# Residue replacements in an antibody Fv against a rat ribonuclease

The target was pancreatic ribonuclease, delta-type, from Rattus tiomanicus.

Target sequence: RKPSVQDFKRQHMDPGSPPNSRPTICNQMMKRRGITKDSCKPVNTFLHESGQRVQAICSQRQMTCKTSSRKNCHKSSSTLHITDCNLKGSSKYPNCDYTTTNRQKHIIIACEGNPLVPVHYDASV

Starting Fv, numbered sequentially along each chain: VH: QITLKESGPTLVKPTQTLTLTCSFSGFSLSSPDVGVGWIRQPPGKALEWLALIGWYDDNSHTTSLKTRLTISKDTSKNQVVLTMTNMDPVDTATYYCARLYEGDFSYLPVIDIWGQGTTVTVSS VL: ELVLTQPPSVSAAPGQKVTISCSGSSSFFGFLTVSWYQQLPGTAPKLLIYDNNQRPSGIPDRFSGSKSGTSATLGITGLQTGDEADYYCGTLLTYRLEVVFGGGTELTVL

This is the structural model for those sequences.
Amino acid sequence: RKPSVQDFKRQHMDPGSPPNSRPTICNQMMKRRGITKDSCKPVNTFLHESGQRVQAICSQRQMTCKTSSRKNCHKSSSTLHITDCNLKGSSKYPNCDYTTTNRQKHIIIACEGNPLVPVHYDASV
Amino acid sequence: QITLKESGPTLVKPTQTLTLTCSFSGFSLSSPDVGVGWIRQPPGKALEWLALIGWYDDNSHTTSLKTRLTISKDTSKNQVVLTMTNMDPVDTATYYCARLYEGDFSYLPVIDIWGQGTTVTVSS
Amino acid sequence: ELVLTQPPSVSAAPGQKVTISCSGSSSFFGFLTVSWYQQLPGTAPKLLIYDNNQRPSGIPDRFSGSKSGTSATLGITGLQTGDEADYYCGTLLTYRLEVVFGGGTELTVL
């Protein structure tokens, strides 16, 4: 299955939540977005920035992705408000329990298409 | 072409239950990036959000009316049904159903297409 | 908890420019995006602006939006008598899956 902008939006875009979300926001969002429907994804990041700001990352200089040998990644020029969701070690499907960590970091995303659109979240730095 | 149309009674008595149906075409609630919401507008007053269903297979109701509202869908019929119990004259309003859609570069759903609305009067 | 406040009415002459403000009652609004809706007399609302400043297809560029801090602004240039309408700002609270609307602004073109 090809990565898509729809999958990126579903898994990573949350411009309608405050950056200082409550500690339980990861459990809520991972479930609401269907990310934990079939398994507990170990790590997921939500971006608390407008779609325009995230889309603009695809216009930055191309680079090699951190988590693969693909060269379709782009790094944000400024830090973004993000929430890192990490699965707690004792957690087992269907009871996916996450830690919530709010950060301001540069992100690296993969972009594809014409026009280029975000299709994969690669890393934060 | 995307359309939505509200149907149901135009007159109900106080304490009765209102049931409104939104029939739509041009999209399906099997798509996770769309939803259907309900909004009402009392005569001469502002828009008031009521409920949402379908967006990532979720639903919600406005907090002030949560105990009175039920929302459900029939994806095969392209219909959404809103039920409001214990109607009162203050609930007299035009009721709209509308599509919420996440566009390619919009990373939040927005209300992009509205139905024409149906006016419901609550009177004895 | 979040309330969006708009002026009840604004007016300007044909051909002129008008702005309509939308102020959030909480600093949290600074992190949200705003949509604007136009409601012509006797009709359903129509989406005018989304994502703070994006126009859907078919909306002329004389309609514009911006947002800074806890205040959002709809701008309309080259006013036409057909622009007389009520204008609403709105925002989606994803943690509650609710849309919050402003109280609406009646635009009169004199």

All structures and binding effects described here, however plausible, were computed rather than measured.

## Heavy-chain Phe105Tyr

The first mutant added a hydroxyl to heavy-chain Phe105 in CDR-H3. The starting design, which served as the baseline, could not be placed reliably on the target, so the phenylalanine had no assignable partners.

The replacement was predicted to be neutral and was not kept. The binding geometry remained uncertain, leaving no contacts to interpret.

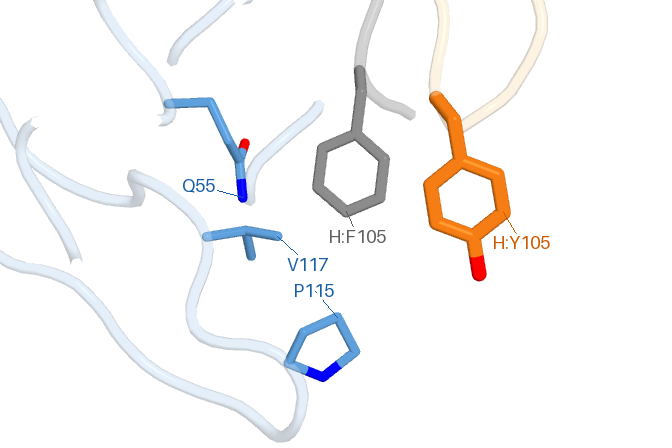
Heavy-chain Phe105Tyr with target Gln55, Pro115 and Val117, showing the old side chain in gray, the new one in orange and target residues in blue. Throughout, dashed lines are the polar contacts of just the one model drawn; only those that persist from model to model count as bonds in the text.

## Light-chain Arg96Glu

This replacement reversed the charge of light-chain Arg96 in CDR-L3, whose partners in the starting design were likewise undefined.

The predicted effect was beneficial, and the mutant became the baseline. Light-chain Glu96 formed a salt bridge with target Arg22. A carboxylate probably suited this basic neighborhood better than an arginine, which would tend to be repelled.

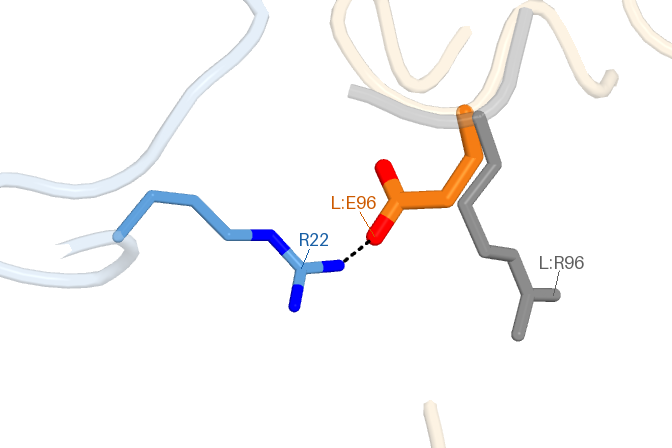
Light-chain Arg96Glu with target Arg22.

## Light-chain Phe28Trp + Leu32Met + Tyr95Thr

Three light-chain residues changed together. In CDR-L1, Phe28 had rested against target Pro18, and Leu32 against target Gly16. In CDR-L3, Tyr95 had lain along target Arg22, Ile25 and Gln28, with a hydrogen bond to Gln28 and a backbone hydrogen bond to Arg32.

The combination was predicted to be slightly beneficial, and all three replacements entered the baseline. Trp28 spread across target Ser17, Pro18, Pro19, His48 and His81 and hydrogen-bonded to the Ser17 backbone, while Met32 stayed against Gly16. Thr95 preserved the bond to target Arg32, touched Met29 and made side-chain and backbone hydrogen bonds with Asp14 and Ser17.

Light-chain Thr94 and Glu96 also gained bonds to target Ser17, although the Arg22 salt bridge and some packing elsewhere disappeared. The broad indole and compact threonine may have fitted the target loop around Ser17 more closely, but their contributions could not be separated.

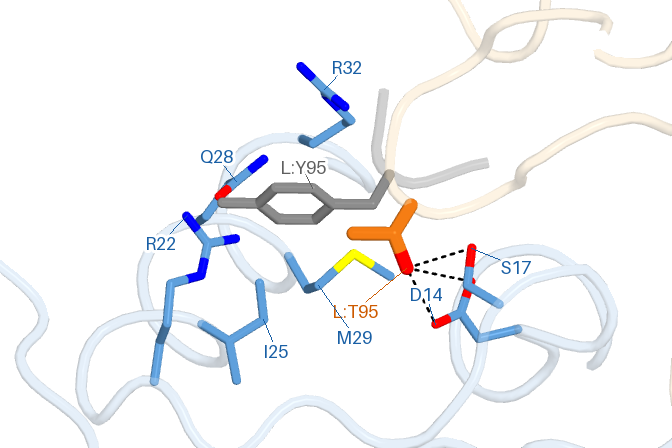
Light-chain Tyr95Thr with target Asp14, Ser17, Arg22, Ile25, Gln28, Met29 and Arg32.

## Heavy-chain Tyr107Gln + light-chain Trp28Lys

Two aromatic residues gave way to flexible polar ones. Heavy-chain Tyr107 in CDR-H3 had leaned on target Lys9 and Met13, while light-chain Trp28 had covered target Ser17 through Pro19, His48 and His81.

This mutant was predicted to be deleterious, so the baseline stood. No dependable binding geometry emerged. Loss of ring packing was a plausible cause, though either replacement could have been responsible.

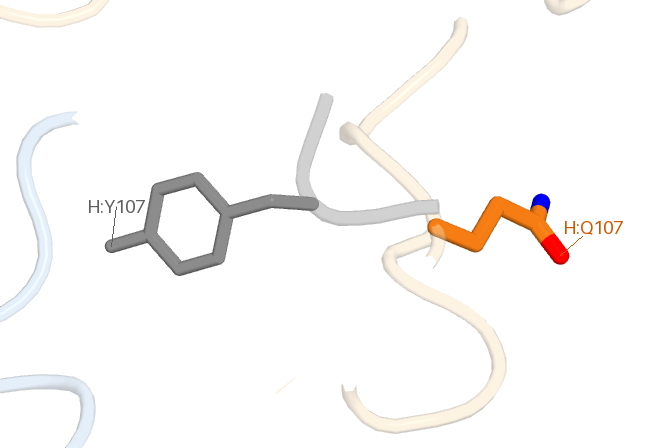
Heavy-chain Tyr107Gln, with the old binder laid onto the new pose and no target residue near enough to draw.

## Light-chain Trp28Tyr + Leu92Trp

Here light-chain Trp28, seated against the target's proline-rich loop and nearby histidines, became a smaller aromatic. Light-chain Leu92 in CDR-L3, which had only grazed target Gly16, became a bulky one.

The pair was predicted to be strongly deleterious and was discarded. The Fv could no longer be positioned with confidence. Tyrosine may have covered too little surface, or the new tryptophan may have crowded the loop at target Gly16.

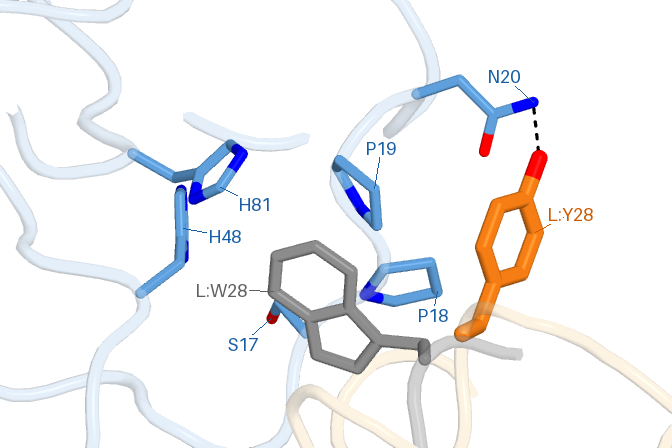
Light-chain Trp28Tyr with target Ser17, Pro18, Pro19, Asn20, His48 and His81.

## Heavy-chain Phe105His + light-chain Phe31Arg

This mutant exchanged two phenylalanines for more polar residues. Heavy-chain Phe105 had contacted target Pro115 and Val117, and light-chain Phe31 in CDR-L1 had rested on target His81.

Together the replacements were predicted to be strongly beneficial, and both joined the baseline. Light-chain Arg31 formed a salt bridge with target Glu49 and a hydrogen bond with His81, despite the nearby positive charge of Arg53. Heavy-chain His105 merely brushed target Gln52 and Gln55.

Elsewhere, heavy-chain Tyr56 gained contact with target Lys9, heavy-chain Asp58 lost its salt bridge to target Arg32, and light-chain Trp28 gave up its His48 contact and Ser17 hydrogen bond. The arginine's polar partners offered the most visible explanation for the gain, but a contribution from the histidine could not be excluded.

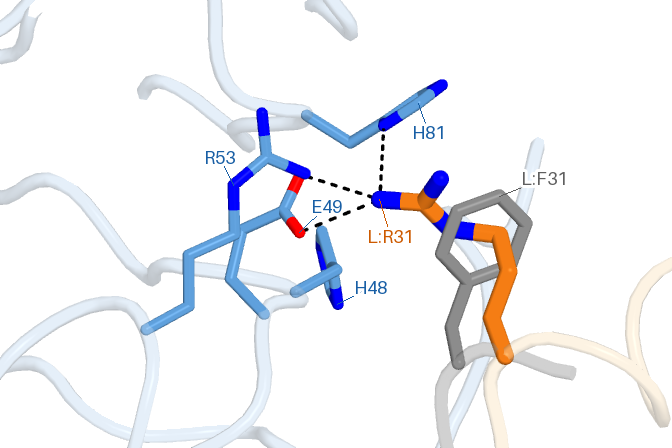
Light-chain Phe31Arg with target His48, Glu49, Arg53 and His81.

## Light-chain Arg31His

Histidine was next substituted for light-chain Arg31, the partner of target Glu49 and His81.

In the prediction this was probably deleterious, and arginine was retained. His31 found no lasting partner. Heavy-chain Glu102 and light-chain Leu97 also lost packing against target Lys9 and Arg32, respectively, though other contacts formed. Being shorter and mostly uncharged, histidine presumably could not reproduce the salt bridge to Glu49.

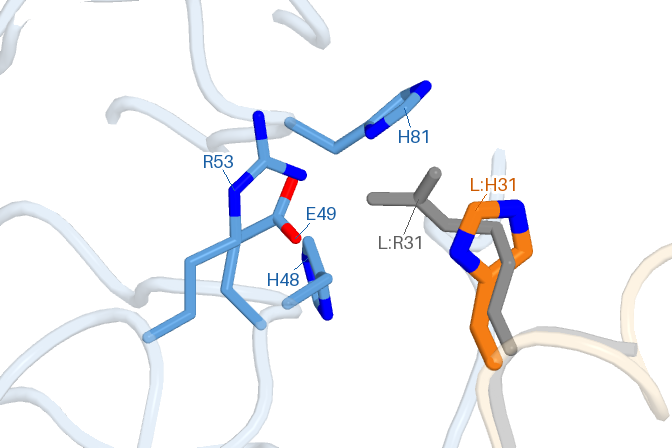
Light-chain Arg31His with target His48, Glu49, Arg53 and His81.

## Heavy-chain Trp55Tyr + light-chain Trp28Tyr + Thr95Tyr

Tyrosine was introduced at three sites. Heavy-chain Trp55 in CDR-H2 had made marginal contact with target Arg33, and light-chain Trp28 had covered target Ser17 through Pro19 and His81. Light-chain Thr95 had hydrogen-bonded to target Asp14, Ser17 and Arg32 while touching Ile25 and Met29.

The prediction was strongly deleterious, and the baseline was unchanged. The Fv shifted, with Tyr55 making no persistent contact and Tyr28 lying on target Pro18, Pro19 and Asn20. Tyr95 reached target Arg22, Thr24, Ile25 and Gln28 but lost Asp14. These new contacts apparently did not compensate for those surrendered, including heavy-chain packing against target Lys9 and Gln55.

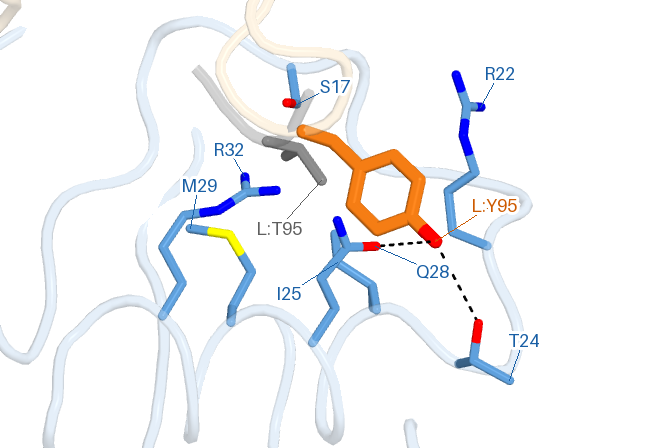
Light-chain Thr95Tyr with target Ser17, Arg22, Thr24, Ile25, Gln28, Met29 and Arg32.

## Light-chain Trp28Ile + Thr94Ser

This mutant removed the ring that light-chain Trp28 had laid over the target prolines, along with a methyl group from light-chain Thr94. That CDR-L3 threonine had nestled against target Asp14, Pro15 and Gly16, hydrogen-bonding to Asp14 and the backbone of Gly16 and Ser17.

It was predicted to be strongly deleterious and was dropped. With no trustworthy arrangement of the complex, the cause remained unclear, although both replacements trimmed side chains facing the same target loop.

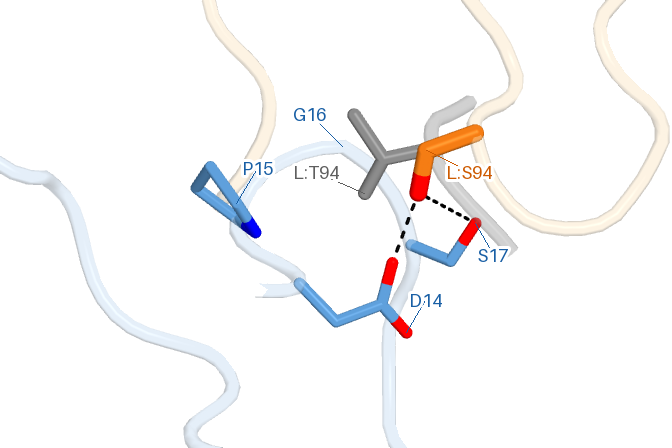
Light-chain Thr94Ser with target Asp14, Pro15, Gly16 and Ser17.

## Heavy-chain Pro32Gly + light-chain Trp28Lys + Thr94Ser

Heavy-chain Pro32 in CDR-H1, which had touched target Gln6, became glycine. Lysine and serine replaced light-chain Trp28 and Thr94, which between them had covered target Asp14 through Pro19.

A strongly deleterious effect was predicted, and nothing was carried forward. The Fv again lacked a well-defined placement. Glycine may have loosened CDR-H1, but reduced light-chain packing was also a plausible explanation.

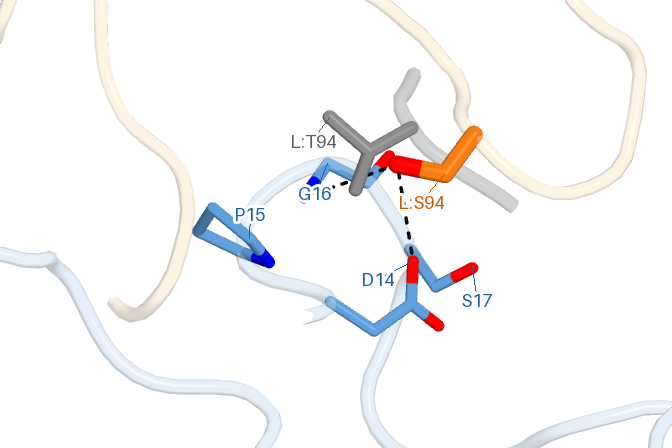
Light-chain Thr94Ser beside target residues Asp14 through Ser17.

## Heavy-chain Pro32Ser + light-chain Met32Leu + Thr94Ser

Serine replaced both heavy-chain Pro32, the neighbor of target Gln6, and light-chain Thr94, the partner of target Asp14 through Ser17. Light-chain Met32, by now only skimming target Gly16, reverted to leucine.

The set was predicted to be strongly deleterious and was not adopted. Heavy-chain Ser32 had no stable partner, while light-chain Leu32 lay against target Gly16. Ser94 kept hydrogen bonds to target Asp14 and Gly16 but lost the threonine's packing and its bonds to Ser17. The salt bridge between light-chain Arg31 and target Glu49 also vanished. The threonine methyl may have helped seat the loop, although Thr94Ser was never examined alone.

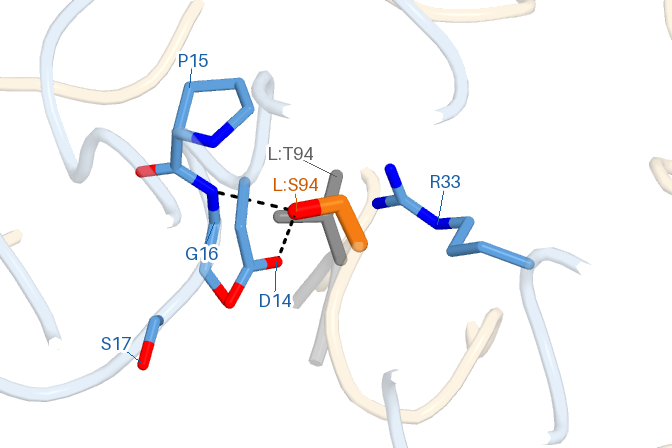
Light-chain Thr94Ser with target Asp14, Pro15, Gly16, Ser17 and Arg33.

## Light-chain Arg31Lys + Thr95Tyr

Light-chain Arg31, which had engaged target Glu49 and His81, became lysine. Tyrosine replaced light-chain Thr95, which had linked target Asp14 and Ser17 with Ile25, Met29 and Arg32.

The baseline remained, as this pair was predicted to be strongly deleterious. Lys31 made only glancing contact with target Pro15 and His81, suggesting that positive charge alone did not secure the salt bridge. Tyr95 lay along target Arg22, Ile25, Gln28 and Met29 and bonded to Gln28, but kept none of the threonine's hydrogen bonds. Heavy-chain Glu102 also lost its salt bridge to target Lys9. Either replacement could have contributed.

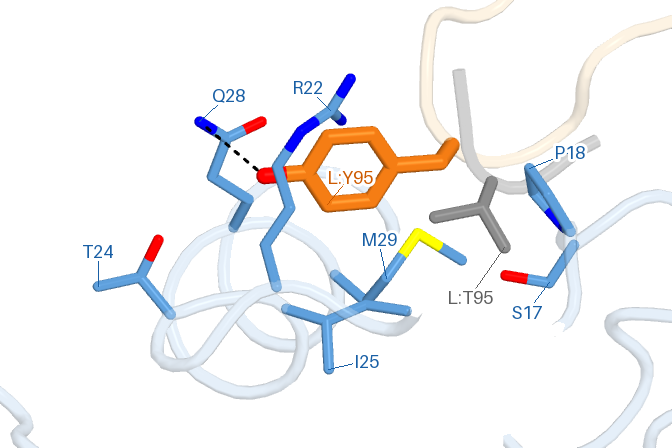
Light-chain Thr95Tyr with target Ser17, Pro18, Arg22, Thr24, Ile25, Gln28 and Met29.

## Heavy-chain His61Glu + light-chain Trp28Ser

Glutamate replaced heavy-chain His61 in CDR-H2, which had scarcely reached target Arg32. Serine replaced light-chain Trp28, which had spanned target Ser17 through Pro19 and His81.

This mutant was predicted to be strongly deleterious and was set aside. In a shifted complex, Glu61 formed no durable contact and Ser28 touched only target Pro18 and Pro19. Target Lys9 lost its packing with heavy-chain Tyr56 and its salt bridge with heavy-chain Glu102. Removing the indole may have allowed the Fv to slide.

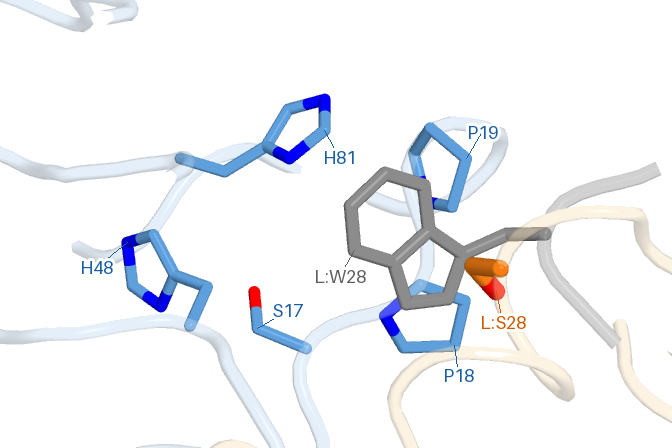
Light-chain Trp28Ser with target Ser17, Pro18, Pro19, His48 and His81.

## Light-chain Trp28Leu + Thr95Leu

Leucine replaced both light-chain Trp28, which had covered the target prolines, and light-chain Thr95, which had bonded to target Asp14, Ser17 and Arg32.

The predicted effect was strongly deleterious, and neither was kept. The Fv adopted a different orientation, with Leu28 against target Gln52 and Leu95 among target Phe8, Met13, Gly51, Val54 and Pro118. Lacking both a broad ring and a hydroxyl, leucine probably could not sustain the earlier fit.

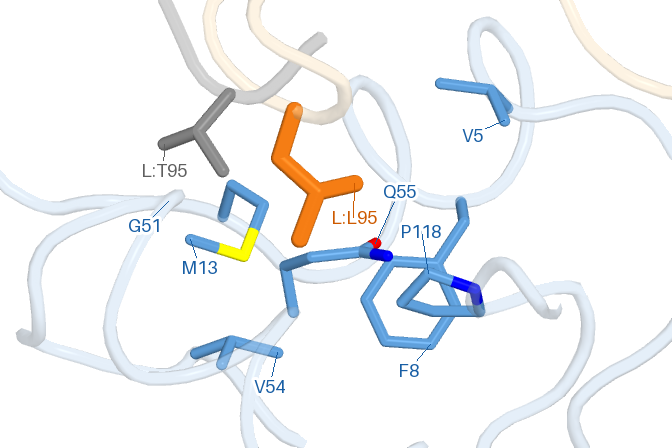
Light-chain Thr95Leu, with the old binder laid onto the new pose, among target Val5, Phe8, Met13, Gly51, Val54, Gln55 and Pro118.

## The final design and the target's preferences

The best design combined heavy-chain Phe105His with light-chain Phe28Trp + Phe31Arg + Leu32Met + Tyr95Thr + Arg96Glu. Relative to the start, this set was predicted to be strongly beneficial, and its interface was modelled with confidence.

Final Fv: VH: QITLKESGPTLVKPTQTLTLTCSFSGFSLSSPDVGVGWIRQPPGKALEWLALIGWYDDNSHTTSLKTRLTISKDTSKNQVVLTMTNMDPVDTATYYCARLYEGDHSYLPVIDIWGQGTTVTVSS VL: ELVLTQPPSVSAAPGQKVTISCSGSSSWFGRMTVSWYQQLPGTAPKLLIYDNNQRPSGIPDRFSGSKSGTSATLGITGLQTGDEADYYCGTLLTTELEVVFGGGTELTVL

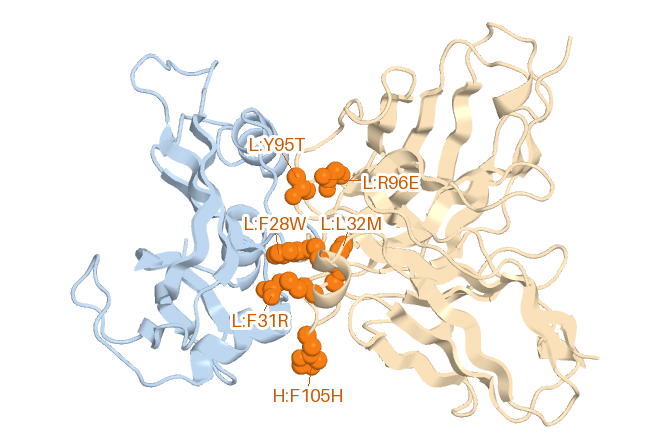
The whole final complex, with the target in pale blue, the binder in pale orange and side chains that differ from the start as orange spheres.

The predictions favored a light chain fitted closely to the target loop from Asp14 to Pro19. This meant a broad tryptophan at light-chain position 28 and compact, hydrogen-bonding threonines at 94 and 95. They also favored arginine at light-chain position 31, reaching target Glu49 and His81, and glutamate over arginine at 96, where it finally bonded to target Ser17. Light-chain Leu97 rested against target Arg32.

In the heavy chain, Tyr56, Glu102 and Tyr107 surrounded target Lys9 with aromatic surface and a complementary charge, while Pro32 and Leu108 met target Gln6 and Pro15. None of these was varied alone.

The predictions argued against smaller residues at light-chain position 28, histidine or lysine at 31, serine at 94, and tyrosine or leucine at 95. Mutants lacking heavy-chain Pro32 or Tyr107 also fared poorly. Apart from the tentative result for light-chain Arg31His, these warnings came from combined replacements, so they applied more firmly to the combinations than to any single residue.